# Designing a nanobody against a molybdopterin synthase sulfur carrier subunit

The target is the molybdopterin synthase sulfur carrier subunit from Marichromatium.

Target sequence: MIHVRYFASLRERIGHDEEHIELPAGVDTLGALVTHLSARGAPWREALAATPRLMMARNQTLARAETEISDGDEIGLFPPVTGG

Starting nanobody binder, numbered sequentially rather than by an antibody scheme: EVQLQASGGGFVQPGGSLRLSCAASGSFFSAYGHGWFRQAPGKEREFVSAIFNDRGPDSYYADSVKGRFTISRDNSKNTVYLQMNSLRAEDTATYYCAPVLLDATEDEYRYWGQGTQVTVSS

Computed backbone of the complex, before any changes:
Amino acid sequence: MIHVRYFASLRERIGHDEEHIELPAGVDTLGALVTHLSARGAPWREALAATPRLMMARNQTLARAETEISDGDEIGLFPPVTGG
Amino acid sequence: EVQLQASGGGFVQPGGSLRLSCAASGSFFSAYGHGWFRQAPGKEREFVSAIFNDRGPDSYYADSVKGRFTISRDNSKNTVYLQMNSLRAEDTATYYCAPVLLDATEDEYRYWGQGTQVTVSS
């Protein structure tokens, strides 16, 4: 399982602070995870669409969509801290 | 309007330490959290660290500083800190603090101060 945490306005739009997810087959990157969460529909789809510069972290380290993820990882998702 | 004032920069030798402070003026100690960015001459701004106002593990770091820098906050002083240890020449930059964005469409530049210079050189 992975542990996903939502912060700031993303947390408010989703209505959940965190969740544990059994990774589906083929969901092995941060980008694939975000796509999987969006595929749930509302409120995930709308919340993630409202955050076009989504910041992603793996195990408290900022990461990119291409970053591989595996069981035991903690994933942080949040809106941009600064512009650009 | 409200500015976040970064301070505590200076000149330091490689391997040294500095502690940066970020104080919010007025009532704008952000309900969501704060972060640090840096910009070296000729380079784009890069994320350094963020701390959220939450109940659990709530701090995040760029890969290049993980294990060397620690972000923290003192709510009684409306201040966020960045403890920088094991400094390297590549950490030389102007460091800025900013609030976590309230909305993806907000112009976060309204919250930025002038930053504080950190220079790491022998």

All structures and binding effects here are computed predictions, not laboratory measurements.

## 1. Y32N

Q: The binder's Tyr32, in CDR1, rests against target Ala8, Ser9 and Glu12 and hydrogen-bonds to Glu12. Which word fits the Y32N mutant's predicted binding: stronger or weaker?

A: Stronger, so this becomes the running best. Asn32 keeps the Ala8 contact and the hydrogen bond, while binder Phe52 and Val100 now also reach Ala8. The smaller side chain may let these neighbors settle closer.

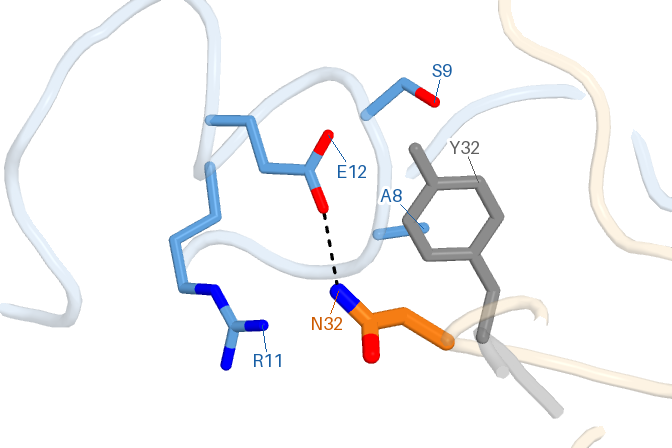
Y32N beside target Ala8, Ser9, Arg11 and Glu12, with the old side chain gray, the new one orange and target residues blue. Only one of the repeated predictions is pictured each time, with dashes for its possible hydrogen bonds; the text follows the consensus of the predictions, so the two can differ.

## 2. F52I

Q: Binder Phe52, in CDR2, lies against target Phe7, Ala8 and Phe78. Would the F52I mutant be expected to bind better or worse than the running best?

A: Far worse. Ile52 makes no lasting contact, and the binder sits differently on the target. A short, branched side chain probably cannot span this aromatic patch as a flat ring does.

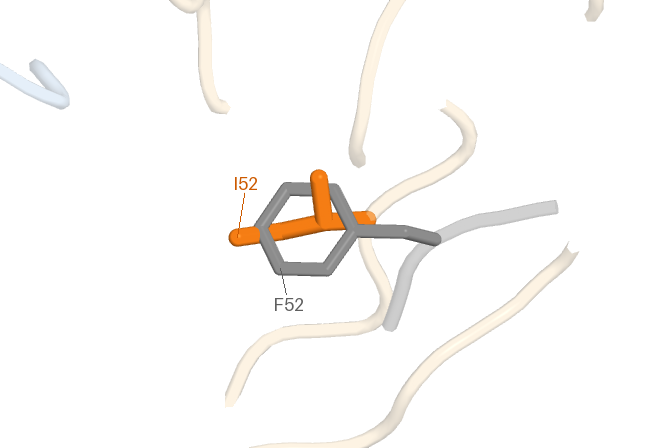
F52I, with the old binder overlaid on the new pose and no target residue near enough to draw.

## 3. D54R, R55F and V100I

Q: In the binder's CDR2, Asp54 touches target Phe7 and forms a salt bridge with Arg11, while Arg55 pairs with target Asp17. In CDR3, Val100 meets target Ala8, Pro79 and Val81. Is the D54R, R55F, V100I mutant predicted to bind more tightly?

A: No, it is much weaker. Both salt bridges vanish. Arg54 finds target Glu18 but lies near the like-charged Arg5, and Ile100 retains only Val81. Disrupted charge pairing is a plausible cause, though the swaps cannot be judged separately.

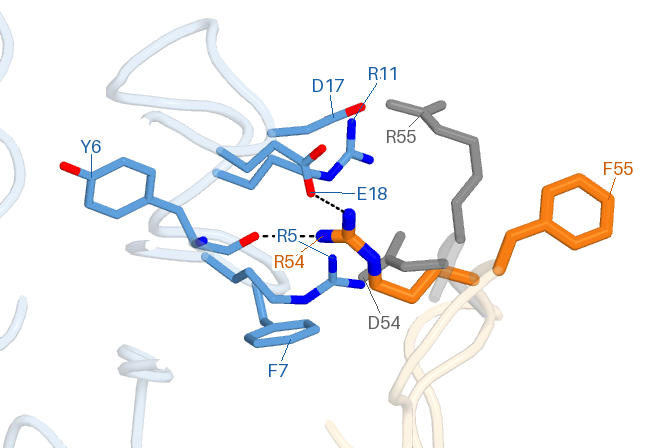
D54R and R55F among target Arg5, Phe7, Arg11, Asp17 and Glu18.

## 4. D54N and G56D

Q: Binder Asp54 pairs with target Arg11, and nearby Gly56 only grazes target Arg5. With D54N and G56D together, is modelled binding stronger or weaker?

A: Weaker. Neutral Asn54 loses its hold on Arg11 and Phe7, while Asp56 makes a backbone hydrogen bond with Arg5 but no salt bridge. Either swap could be responsible.

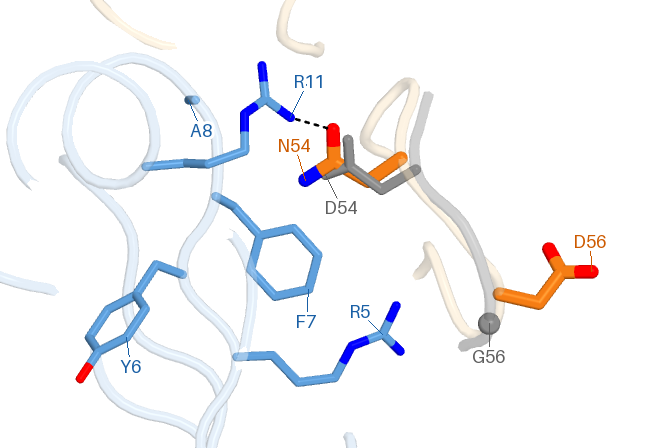
D54N and G56D near target Arg5, Phe7 and Arg11.

## 5. G56D

Q: Now binder Gly56, at the edge of target Arg5, changes alone. Would G56D bind better or worse than the running best in the model?

A: Worse. Asp56 again makes the backbone hydrogen bond, so the contacts do not explain the loss. The loop may need glycine's flexibility. Because G56D is harmful alone, the previous mutant says little about D54N.

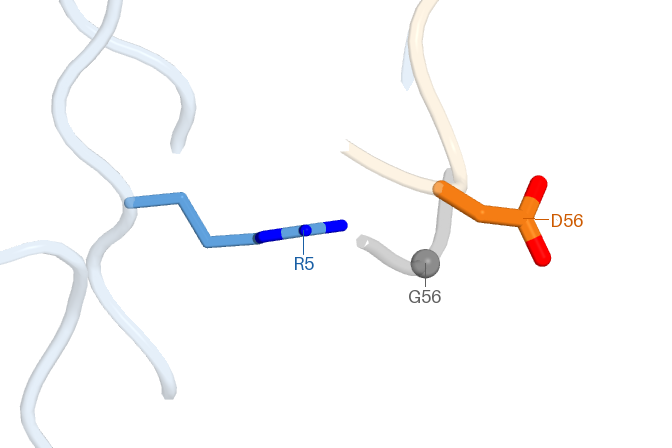
G56D beside target Arg5.

## 6. G35R

Q: Binder Gly35, at the end of CDR1, lightly brushes target Val81. Does the G35R mutant bind more tightly, according to the prediction?

A: No, it fares far worse, and the model cannot place it reliably on the target. Any explanation is therefore tentative, but a long, charged side chain probably has no room beside the nonpolar Val81.

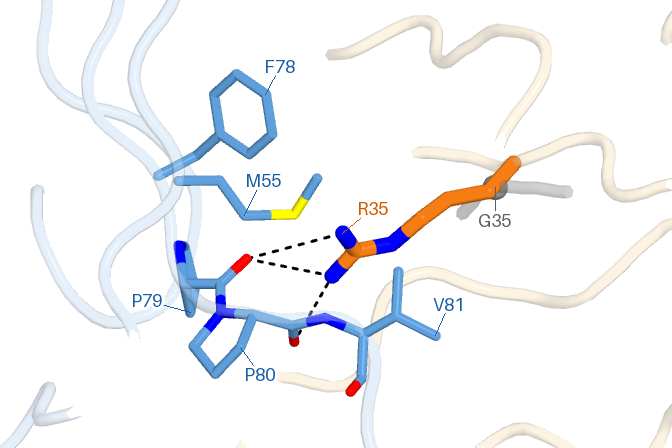
G35R with target Met55, Phe78, Pro79, Pro80 and Val81.

## 7. E108Y

Q: Binder Glu108, in CDR3, skims Thr82 and Gly84 in the target's C-terminal tail. Should E108Y make predicted binding stronger or weaker?

A: Much weaker. Tyr108 only grazes target Gly83. Elsewhere, binder Phe52 and Val100 lose target Ala8, and binder Leu102 loses Ser9. The bulky ring may unsettle CDR3, since the slight contacts of Glu108 hardly explain so large a drop.

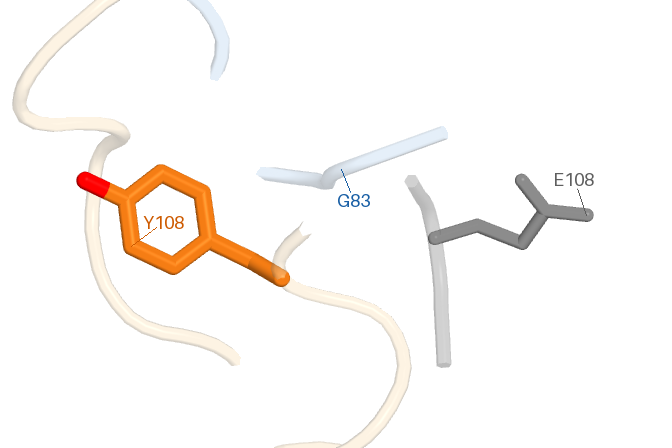
E108Y near target Gly83, with the old binder overlaid on the new pose.

## 8. N32Y and D58Y

Q: Binder Asn32 touches target Ala8 and hydrogen-bonds to Glu12, while Asp58, in CDR2, has no consistent partner. Would the N32Y, D58Y mutant be expected to bind better or worse?

A: Better, and both swaps carry forward. Tyr32 leans on Ala8 and Glu12, while Tyr58 covers target Arg5 and Phe7 and hydrogen-bonds to Arg5. This mutant differs from the starting design only by D58Y, so that swap earns the credit for the gain over the start. An aromatic ring likely suits both arginine's flat, charged end and the neighboring phenylalanine.

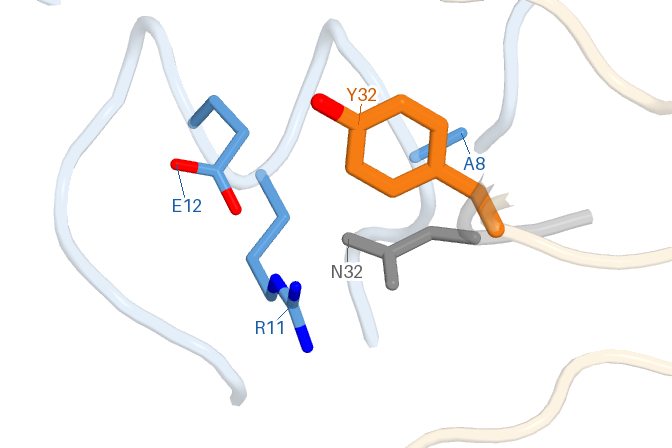
N32Y beside target Ala8, Arg11 and Glu12.

## 9. Y32F and D54T

Q: Binder Tyr32 contacts target Ala8 and Glu12, and binder Asp54 holds its salt bridge to Arg11. Is the Y32F, D54T mutant predicted to bind more tightly than the running best?

A: No, binding is far weaker. Phe32 keeps only Ala8, and Thr54 finds no regular partner. Both swaps remove polar groups facing the target's charged helix, which may be costly, but their shares are unknown.

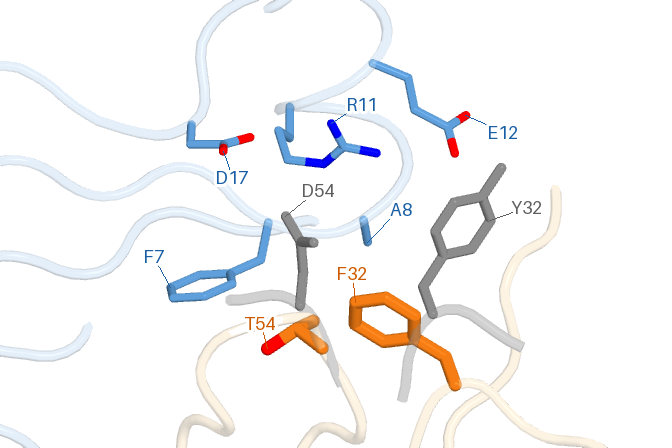
Y32F and D54T with target Phe7, Ala8, Arg11, Glu12 and Asp17.

## 10. V100W

Q: In the running best, binder Val100 touches only target Val81. Which word describes the V100W mutant's computed binding: stronger or weaker?

A: Stronger, making this the running best. Trp100 reaches target Ala8, Phe78, Pro79 and Val81 and hydrogen-bonds to the Pro79 backbone. The large indole ring appears to fill a nonpolar hollow that valine leaves partly empty, while also offering a hydrogen-bond donor.

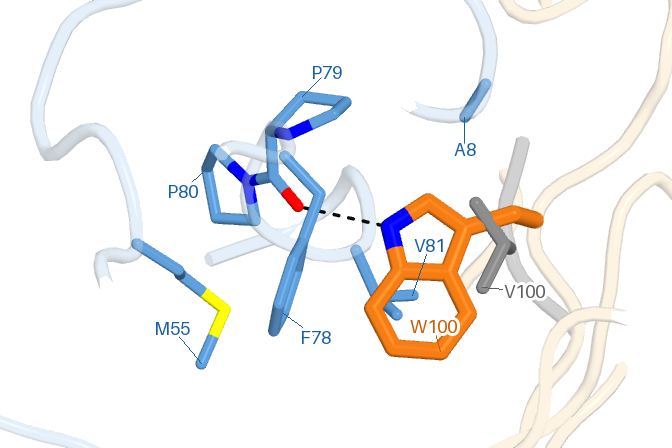
V100W among target Ala8, Met55, Phe78, Pro79, Pro80 and Val81.

## 11. D54E

Q: Binder Asp54 still pairs with target Arg11. Would the D54E mutant bind better or worse in the model?

A: Neither; it is about the same, and Asp54 stays. Glu54 preserves the salt bridge, suggesting that negative charge matters more here than exact length.

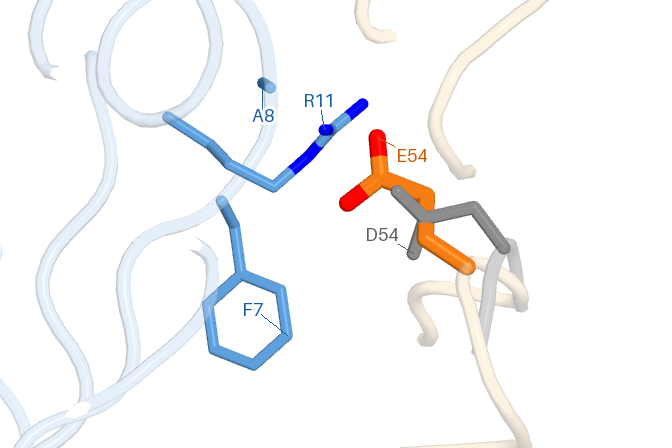
D54E near target Phe7, Ala8 and Arg11.

## 12. E108V

Q: Binder Glu108 now rests against target Thr82. Is the E108V mutant expected to bind more tightly?

A: No, binding is essentially unchanged, so the swap is not kept. Val108 touches target Val81 as well as Thr82. The charge seems dispensable, which fits the idea that tyrosine's problem here is bulk.

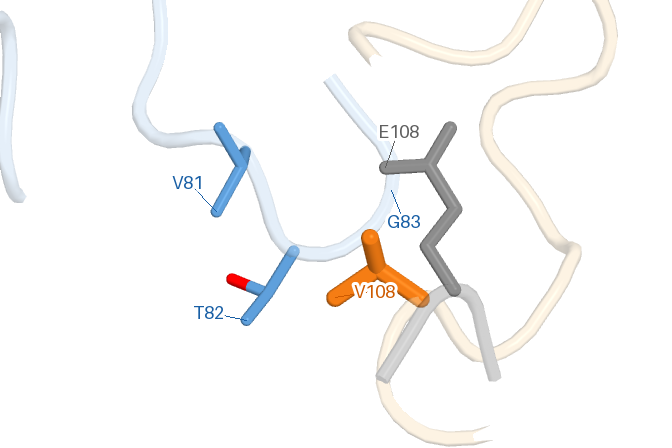
E108V beside target Val81, Thr82 and Gly83.

## 13. S59H, A98M and P99I

Q: Binder Ser59, in CDR2, grazes target Gln60, while Ala98 and Pro99, at the base of CDR3, brush target Val81. Do S59H, A98M and P99I make predicted binding stronger or weaker?

A: Far weaker. His59 still only grazes Gln60, Met98 presses on Val81, and Ile99 loses touch. The binder repositions, and its Trp100 loses the hydrogen bond to target Pro79. Added bulk or the loss of proline's rigidity may distort CDR3, but no swap is isolated.

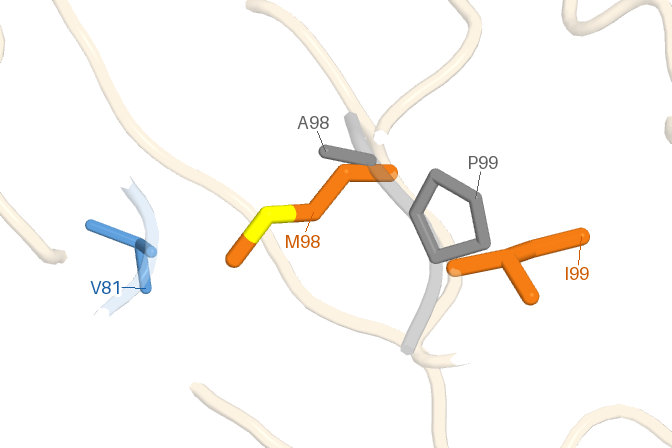
A98M and P99I beside target Val81.

## 14. Y32W, F52Y and D54W

Q: Binder Tyr32 meets target Ala8 and Glu12, Phe52 meets target Phe7 and Phe78, and Asp54 pairs with target Arg11. Would the Y32W, F52Y, D54W mutant be expected to bind better or worse?

A: Far worse. No trustworthy binding arrangement emerges, so there are no new contacts to read. Enlarging all these side chains may crowd the interface, and tryptophan cannot supply the salt bridge.

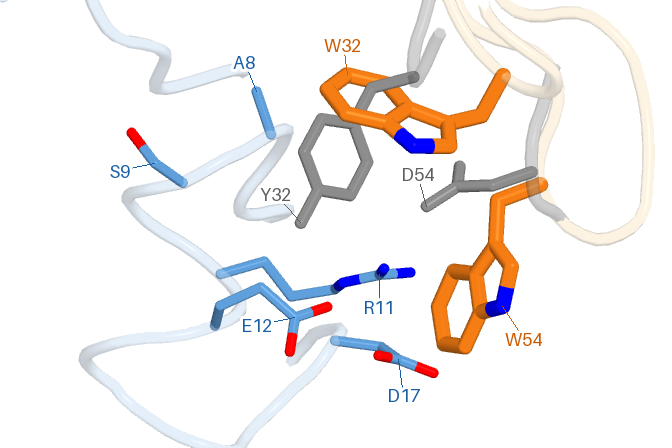
D54W and Y32W, overlaid on the earlier design's pose, near target Ala8, Ser9, Arg11, Glu12 and Asp17.

## 15. E106D

Q: Binder Glu106, in CDR3, makes no persistent contact with the target. Does the E106D mutant bind more tightly in the prediction?

A: No, it is about equal, and the running best stands. Asp106 just brushes target Thr82. Shortening a peripheral side chain while keeping its charge probably changes little.

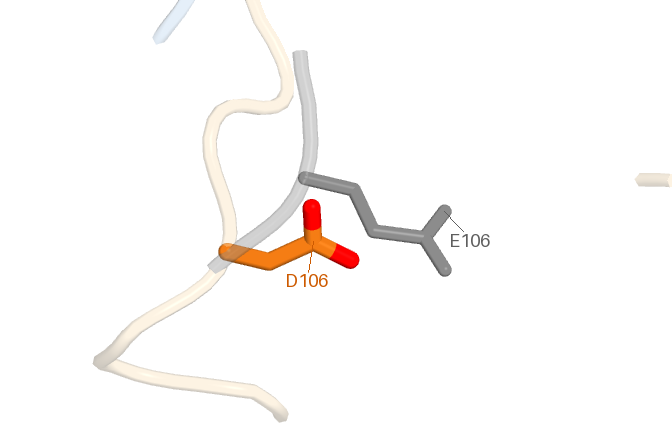
E106D, with no target residue near enough to draw.

## 16. Y32V, Y58W and A104P

Q: Binder Tyr32 touches target Ala8 and Glu12. Tyr58 covers target Arg5 and Phe7, hydrogen-bonding to Arg5, and Ala104, in CDR3, skims target Thr82. With Y32V, Y58W and A104P, is modelled binding stronger or weaker?

A: Stronger, and all three swaps enter the running best. Val32 keeps Ala8, and Trp58 covers Arg5 and Phe7 without the hydrogen bond. Pro104 settles against Thr82, which gains hydrogen bonds to the backbone of binder Pro99 and Leu101. Proline may steady CDR3 and tryptophan may offer a broader face, but the credit cannot be divided.

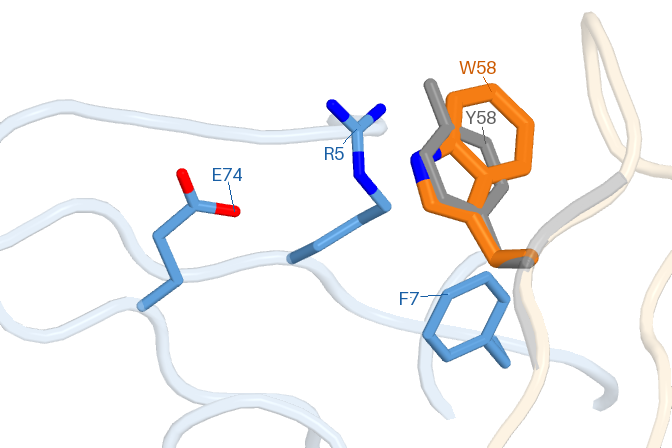
Y58W with target Arg5, Phe7 and Glu74.

## 17. V32N, F52L and W100V

Q: Binder Val32 touches target Ala8, and Phe52 lies on target Phe7 and Phe78. Trp100 spans target Ala8 and Phe78 through Val81, hydrogen-bonding to the backbone of Pro79 and Pro80. Would the V32N, F52L, W100V mutant be predicted to bind better or worse?

A: Worse. The binder moves: Asn32 loses contact, Leu52 only grazes the phenylalanines, and Val100 keeps just Val81. Removing the rings probably hollows out the interface, in line with the earlier single swaps at 52 and 100.

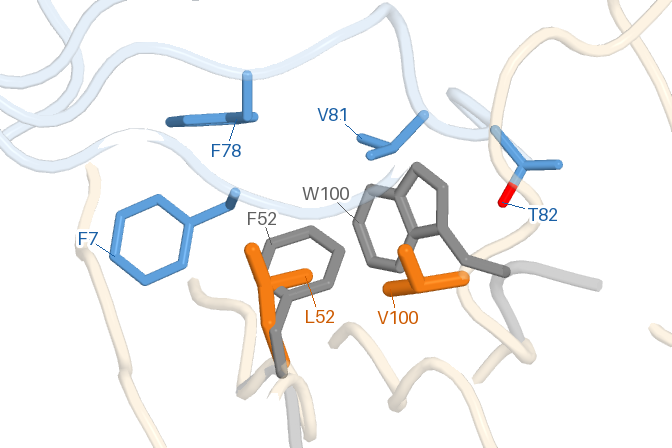
W100V and F52L near target Phe7, Phe78, Val81 and Thr82, with the old binder overlaid on the new pose.

## What this target wants

The best design overall is mutant 16, which differs from the start by Y32V, D58W, V100W and A104P. It is predicted to bind far better than the start, with a confidently modelled interface.

Final sequence: EVQLQASGGGFVQPGGSLRLSCAASGSFFSAVGHGWFRQAPGKEREFVSAIFNDRGPWSYYADSVKGRFTISRDNSKNTVYLQMNSLRAEDTATYYCAPWLLDPTEDEYRYWGQGTQVTVSS

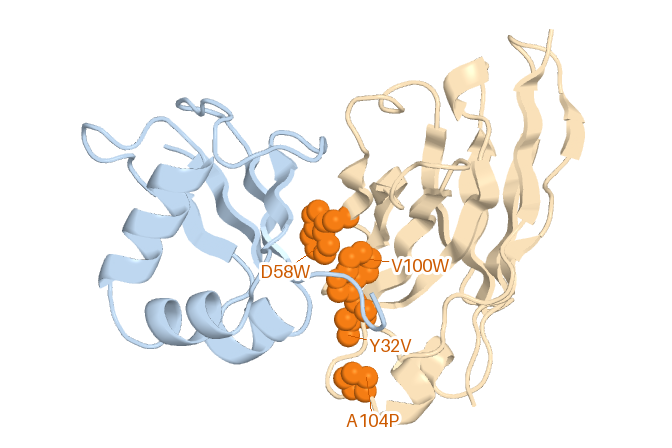
The final complex, with the target pale blue, the binder pale orange and side chains that differ from the start as orange spheres.

The predictions favor aromatic cover for the target's nonpolar face: binder Phe52 against Phe7 and Phe78, tyrosine or tryptophan at 58 against Arg5 and Phe7, and Trp100 between Ala8 and the start of the tail. Binder framework residues, untested here, extend this surface, with Tyr60 on target Phe7 and Phe78, Phe47 on Met55 and Leu62, and Phe37 and Trp112 on Val81.

At the rim, they favor an acid at binder position 54 facing target Arg11, and the best design retains Arg55 opposite target Asp17. Its CDR3 holds target Thr82 through backbone hydrogen bonds and Pro104. Binder position 32 accepts asparagine, tyrosine or valine, and modest swaps at 106 and 108 make little difference.

The predictions argue against replacing the binder's Phe52 with an aliphatic side chain, or placing arginine at 35, aspartate at 56 or tyrosine at 108. Removing the acid at 54 and enlarging 98 and 99 also look risky, although those swaps appear only in combinations.